Interviewer: How does a nanobody grip a surface where acidic side chains on a helix lie beside loops carrying prolines, a tyrosine and charges of both signs? That is the problem posed by this site on a bacterial CRM domain-containing protein.

The target sequence is: MSTVLKGYQRDYLTRNAHQLQPIVMVGRNGLSPEVIKAVDDALEQHELIKVKFQDFKDEKKDLAFQITQKIEATLVRIIGNIAIFYRYQPDPKERVLHLPK

The starting nanobody is: QVQLQESGGGLVQPGGSLRLSCAASGFTLDFGYMSWVRQAPGEGREWVSSIRWSDGRTYYADSVKGRFTIARDNVKNTLYLLMDSLKSDDTAVYYCARGPEEEDYVSSWGQGTQVTVSS

This is the structural model for those sequences.
Amino acid sequence: MSTVLKGYQRDYLTRNAHQLQPIVMVGRNGLSPEVIKAVDDALEQHELIKVKFQDFKDEKKDLAFQITQKIEATLVRIIGNIAIFYRYQPDPKERVLHLPK
Amino acid sequence: QVQLQESGGGLVQPGGSLRLSCAASGFTLDFGYMSWVRQAPGEGREWVSSIRWSDGRTYYADSVKGRFTIARDNVKNTLYLLMDSLKSDDTAVYYCARGPEEEDYVSSWGQGTQVTVSS
Repeated sequence: MSTVLKGYQRDYLTRNAHQLQPIVMVGRNGLSPEVIKAVDDALEQHELIKVKFQDFKDEKKDLAFQITQKIEATLVRIIGNIAIFYRYQPDPKERVLHLPK
Repeated sequence: QVQLQESGGGLVQPGGSLRLSCAASGFTLDFGYMSWVRQAPGEGREWVSSIRWSDGRTYYADSVKGRFTIARDNVKNTLYLLMDSLKSDDTAVYYCARGPEEEDYVSSWGQGTQVTVSS
């Protein structure tokens, strides 16, 4: 299950996500296996990503939650139609983000 | 109450092998990472290996690649570390940790199990 973030940790991640561009788009087909794999691959390459909901805008919270139920992805925040996801990098040599304590 | 119990440590000669176990209770392991971390006397903690619980993807520190194998048993809720070709530098207390977060590491750390590789 996804990690529970404290408020200041969410703020830290949100600030670090500010300049990122969405790299996965969720369209009319919703959370297809291909979309889930794209999110998983993106989080394996990047600790912090943005996912844009181009459709299902009223359902974006439910779709974002479903992502956290299918792969190791922590939902940081939803801003507009963009969800910010985080995945902890277990190898310290590869880790870029250091959550405040 | 989340608890992690390490076992399987011991005294071994260089080149020898050990299998460490980490039994988890108080939660169900279905997503996230489980890790092995070690601490030699007078040193900070060193990450050894992690496994992504959902699909079994593994990650290793350069110092142990090719010699150690992390594994899981979802039915027994147990994490393993198979250590081969042990060296004196591997002497440490080994801990399993539930983590992607620092707080989860601190709150989930077990008692550890001593591995001693004598020359």

Designer: It has to pair charges while covering nonpolar rings. Every structure and binding outcome here is computed, not measured.

Initially, the binder's CDR2 loop meets the acids: Arg52 forms salt bridges with target Asp40 and Glu72, and Arg57 with target Glu44. Binder Tyr33, Trp47, Ser50 and Tyr59 surround target Pro90.

Interviewer: Does binding rise with binder Ser50 to Phe and Arg57 to Lys?

Designer: No, it is predicted to fall sharply. These CDR2 residues originally rest on target Pro90 and pair with target Glu44, respectively, and the variant has no reliable docking arrangement. Phenylalanine may crowd the proline, or lysine may poorly replace arginine's broad, flat charged group.

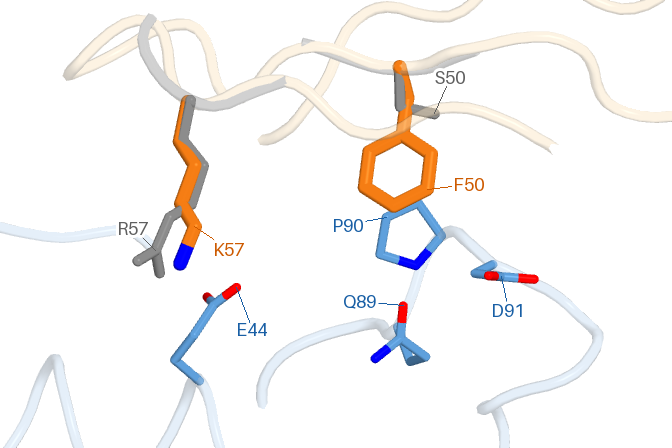
Ser50 to Phe and Arg57 to Lys near target Glu44 and Pro90, with old side chains gray, new ones orange and target residues blue. Each close-up shows one of several predicted models, with close polar atoms joined by dashes; the description keeps to bonds found in a majority of the models.

Interviewer: What do Glu101 to Asn and Glu103 to Thr do to target engagement?

Designer: Predicted engagement weakens. In CDR3, Glu101 lies against target Thr3, while Glu103 has no stable partner. With both charges removed, the binder's placement is uncertain, so contacts cannot explain the loss.

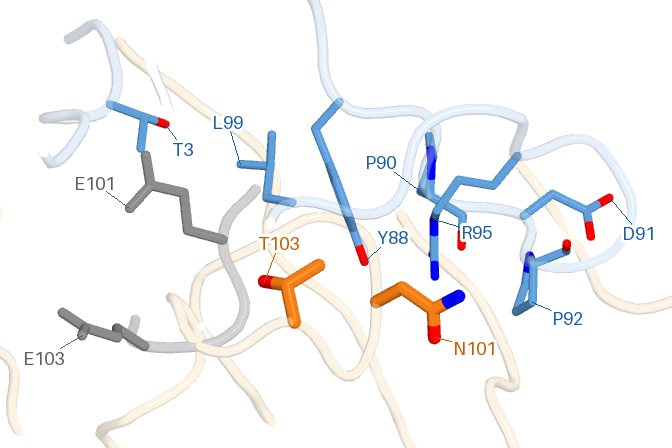
Glu101 to Asn and Glu103 to Thr, with target Thr3, Tyr88 and Arg95.

Interviewer: Would you expect Arg52 to His and Ser54 to Tyr to destabilise the complex?

Designer: Yes, it is predicted to be far less stable, with no dependable pose. Histidine is shorter and mostly neutral, a poor substitute in Arg52's salt bridges. Tyrosine may also be too large to reproduce Ser54's side-chain hydrogen bond to target Glu72.

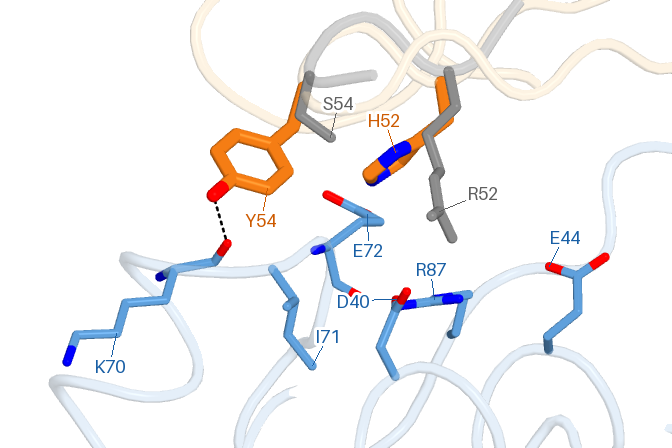
Arg52 to His and Ser54 to Tyr, with target Asp40, Glu44 and Glu72.

Interviewer: Could Phe31 to Met and Glu101 to Tyr weaken the interaction?

Designer: Yes, the predicted weakening is large. Phe31 in CDR1 and Glu101 originally touch the target's N-terminus, at Met1 and Thr3. The variant cannot be placed with confidence, and the cause remains unclear.

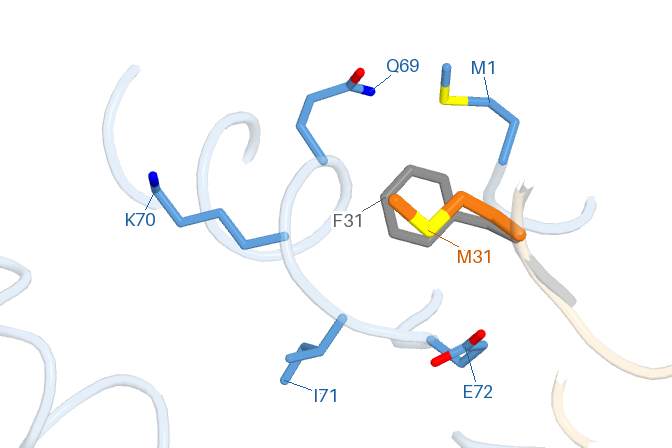
Phe31 to Met, with target Met1 and Gln69 through Glu72.

Interviewer: How does Pro100 to Trp with Glu102 to Arg compare with the best design so far?

Designer: Its predicted affinity falls far short, so the starting design stays. Binder Pro100 sits against target Tyr88, whereas Glu102 has no lasting contact. No clear pose emerges, perhaps because replacing rigid proline with a bulky ring and reversing a nearby charge reshapes CDR3.

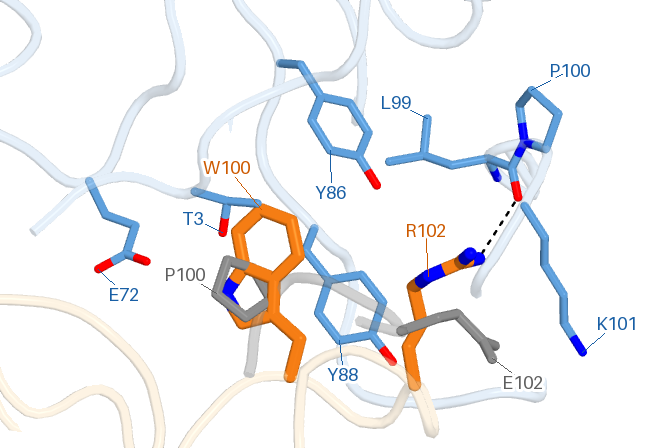
Pro100 to Trp and Glu102 to Arg, with target Thr3, Tyr86 and Tyr88.

Interviewer: True or false: Glu101 to Ala with Tyr105 to Glu boosts affinity.

Designer: True, predicted affinity goes up, and both mutations carry forward. Binder position 101 trades its contact with target Thr3 for a light touch on target Tyr88. Position 105 has no steady partner before or after, and binder Asp55 now sits near the like-charged target Asp40. These contacts do not explain the gain.

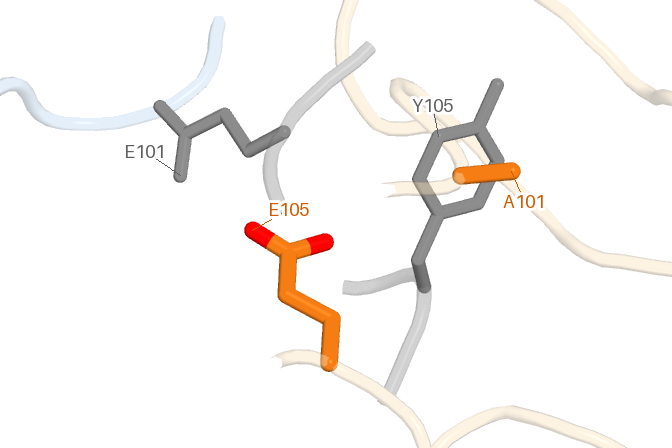
Glu101 to Ala and Tyr105 to Glu, with no target residue close enough to draw.

Interviewer: Does binding rise after Phe31 to Ile and Asp55 to Asn?

Designer: Yes, predicted binding rises, and both are kept. Phe31 by now only grazes target Met1 and Glu72, whereas branched Ile31 nestles against target Gln69, Lys70, Ile71 and Glu72 at a helix end. Neutral Asn55 brushes target Asp40 without the charge repulsion. Either change could supply the benefit.

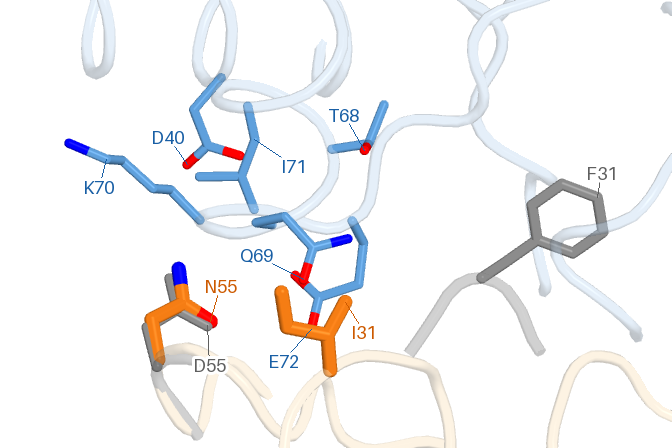
Phe31 to Ile and Asp55 to Asn, with target Asp40 and Gln69 through Glu72.

Interviewer: Predict the consequence of Ile31 to Thr and Glu102 to Tyr.

Designer: Weaker engagement is expected. The smaller, polar Thr31 loses isoleucine's packing and only skims target Glu72. Tyr102 gains hydrogen bonds to target Tyr88 and the Pro90 backbone, and binder Arg52 gains one to the target's Ile71 backbone. The lost packing may outweigh these additions.

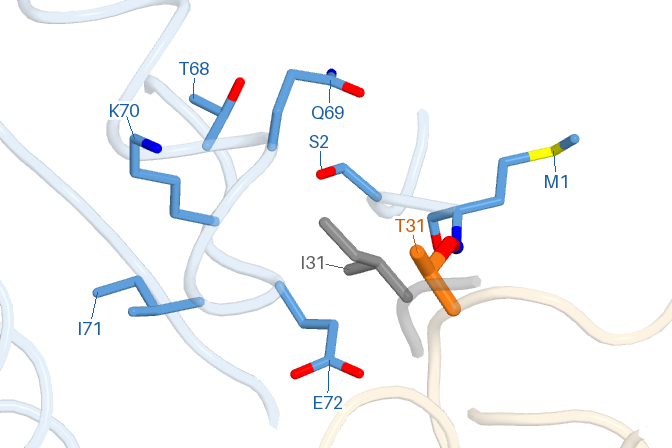
Ile31 to Thr, with target Met1 and Gln69 through Glu72.

Interviewer: Would Arg57 to Leu and Glu103 to Pro destabilise the complex?

Designer: Yes, modelled stability drops steeply, leaving no convincing pose. Leucine cannot preserve Arg57's salt bridge to target Glu44. Binder Glu103 scarcely reaches target Lys101, but proline could restrict the CDR3 backbone.

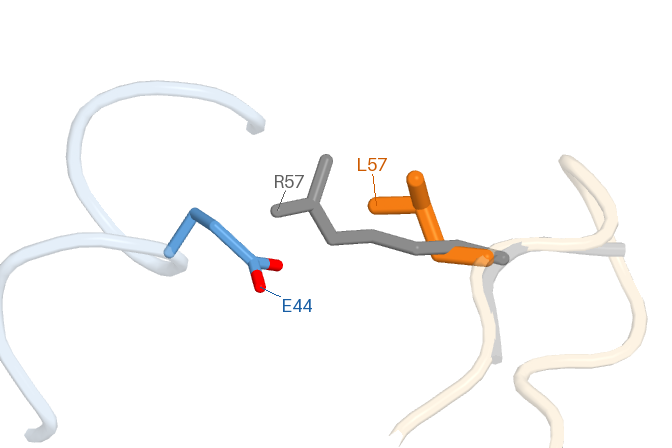
Arg57 to Leu, with target Glu44.

Interviewer: Could Trp53 to Gly and Glu103 to Gly weaken the interaction?

Designer: Unlikely; they are predicted to strengthen it, and this becomes the best design so far. Binder position 53 hydrogen-bonds to target Glu72 through its backbone, which glycine does too. Position 103 loses its faint contact with target Lys101, and binder Ile31 stops packing against target Glu72. Glycine may let the loops settle more comfortably, but the contacts offer no clear explanation.

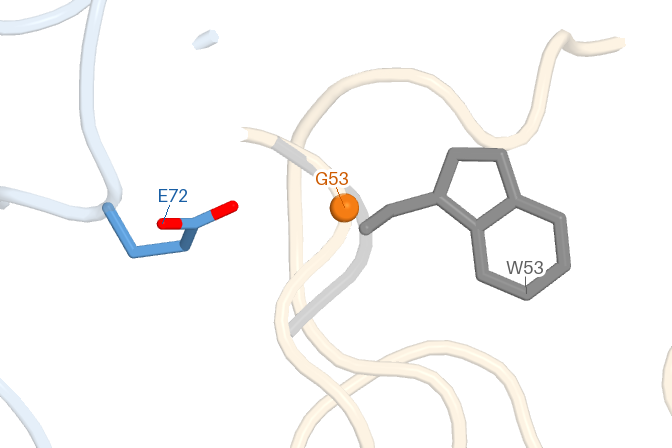
Trp53 to Gly, with target Glu72.

Interviewer: How does the variant with Ile31 to Phe and Glu102 to Thr compare in affinity?

Designer: It is predicted to fall far short. The binder shifts, with Phe31 meeting target Ile36, Lys37 and Asp40 and retaining only Ile71 among isoleucine's partners. Binder Gly32 switches its backbone hydrogen bond from target Glu72 to Asp40. Binder Glu102, which by now hydrogen-bonds to target Tyr88, gives way to a threonine that merely rests there. The larger ring, the shorter polar side chain or both may disturb the alignment.

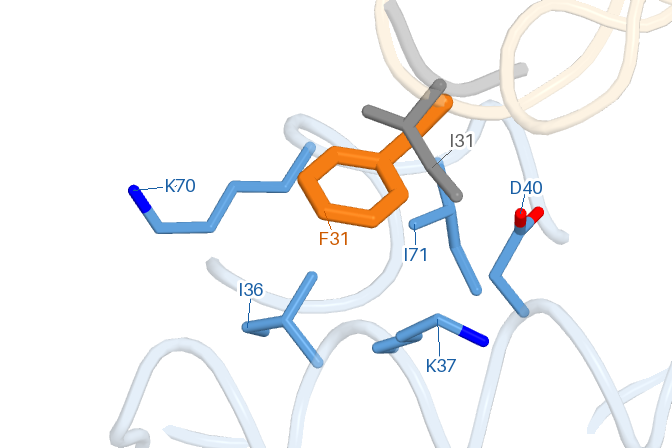
Ile31 to Phe, with target Ile36, Lys37, Asp40 and Ile71.

Interviewer: True or false: Ser54 to Tyr with Glu102 to Asp raises affinity.

Designer: False; computed affinity goes down sharply. Tyr54 leans on target Ile71 and Glu72 but loses serine's two hydrogen bonds to the latter. The shorter Asp102 touches target Thr3 instead of bonding to Tyr88. The pose moves, and binder Ile31 leaves target Lys70 and Ile71. New packing seems a poor exchange for well-aligned hydrogen bonds here.

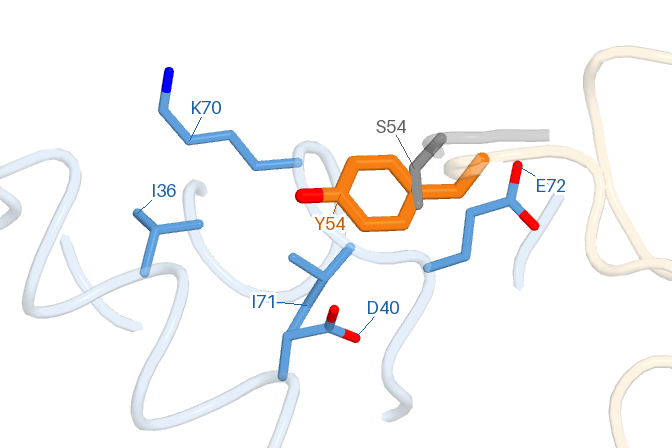
Ser54 to Tyr, with target Asp40, Ile71 and Glu72.

Interviewer: Does binding rise after Gly32 to Lys and Arg52 to His?

Designer: No, predicted binding plunges, and no trustworthy pose remains. In the best design so far, Gly32 in CDR1 bonds through its backbone to target Glu72, while Arg52 pairs with target Asp40, Glu44 and Glu72. Histidine probably cannot span those acids, and the charge added by lysine does not appear to compensate.

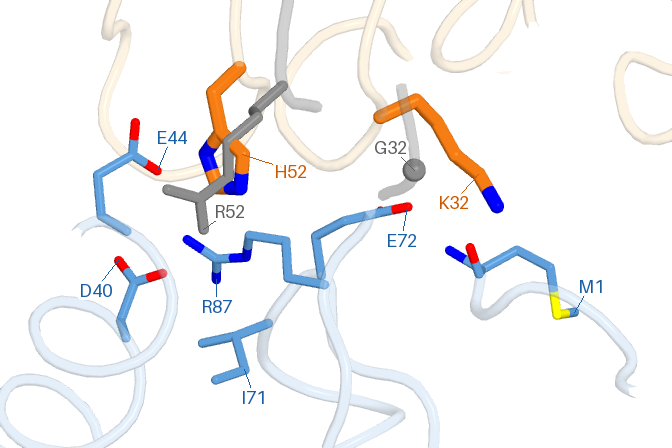
Gly32 to Lys and Arg52 to His, with target Asp40, Glu44 and Glu72.

Interviewer: What happens to engagement with Gly32 to His and Arg52 to Phe?

Designer: It is expected to be much weaker, again without a settled pose. Phenylalanine offers no charge to arginine's three acidic partners, and histidine may obstruct the backbone's approach to target Glu72.

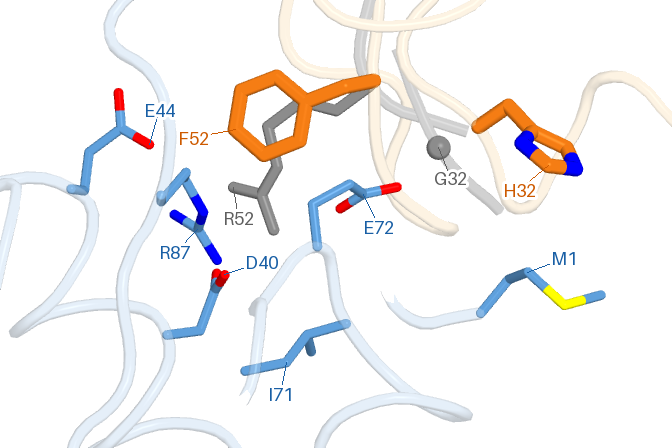
Gly32 to His and Arg52 to Phe, with target Asp40, Glu44 and Glu72.

Interviewer: Would you expect Gly32 to Leu and Tyr33 to Trp to destabilise the complex?

Designer: Yes, the predicted destabilisation is large. Leu32 loses the backbone bond to target Glu72. Trp33 still covers target Arg87 and Pro90 and adds Glu72, but lacks tyrosine's hydrogen bond to the target's Tyr88 backbone. Binder Ile31 and Ser50 also lose packing, suggesting that extra bulk pries neighbouring contacts apart.

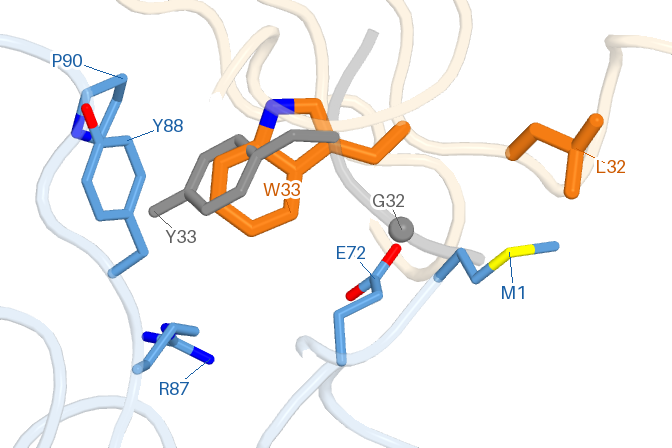
Gly32 to Leu and Tyr33 to Trp, with target Glu72, Arg87, Tyr88 and Pro90.

Interviewer: Could Tyr59 to Leu and Pro100 to Met weaken the interaction?

Designer: Yes, it is predicted to weaken greatly, with the binder's position unresolved. Tyr59 in CDR2 lies against target Glu44 and Pro90 and hydrogen-bonds to that glutamate, which leucine's side chain cannot do. Flexible methionine may also disrupt the fit that Pro100 makes with target Tyr88.

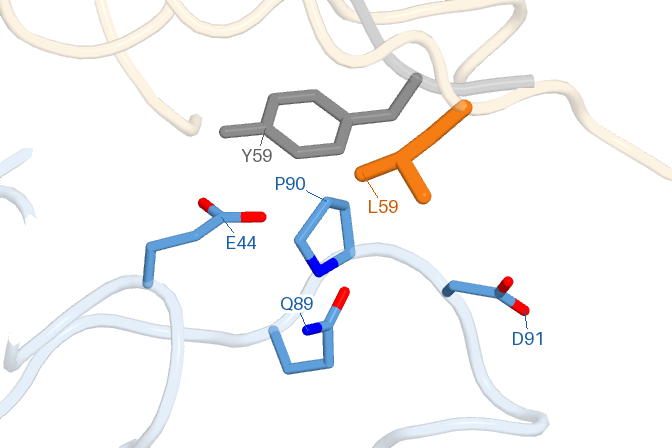
Tyr59 to Leu, with target Glu44 and Pro90.

Interviewer: Which design is best overall?

Designer: The one combining Phe31 to Ile, Trp53 to Gly, Asp55 to Asn, Glu101 to Ala, Glu103 to Gly and Tyr105 to Glu. It is predicted to bind far better than the start, with a confidently modelled interface.

Its sequence is: QVQLQESGGGLVQPGGSLRLSCAASGFTLDIGYMSWVRQAPGEGREWVSSIRGSNGRTYYADSVKGRFTIARDNVKNTLYLLMDSLKSDDTAVYYCARGPAEGDEVSSWGQGTQVTVSS

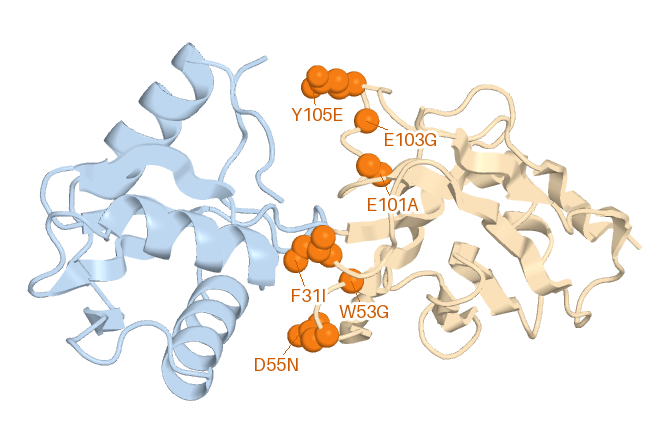
The final complex, with the target pale blue, the binder pale orange and side chains that differ from the start as orange spheres.

Interviewer: What does this target want from a binder?

Designer: The predictions favour long, positive side chains facing the acids: binder Arg52 for target Asp40, Glu44 and Glu72, and binder Arg57 for Glu44. Small binder residues, Gly32, Gly53 and Ser54, supply hydrogen bonds to target Glu72, while branched, nonpolar Ile31 fits the adjacent helix end.

Around target Pro90, they favour the binder's aromatic Tyr33, Trp47 and Tyr59 with a small Ser50, both tyrosines also making hydrogen bonds. Binder Pro100 and Glu102 hold target Tyr88, and binder Asp62 pairs with target Lys93.

Because the mutations come in pairs, individual preferences remain inferences. Still, the predictions argue against replacing either arginine, adding bulk at binder positions 32, 50, 54 or 100, placing negative charge beside target Asp40, or giving up the hydrogen bonds to target Glu72 for extra packing.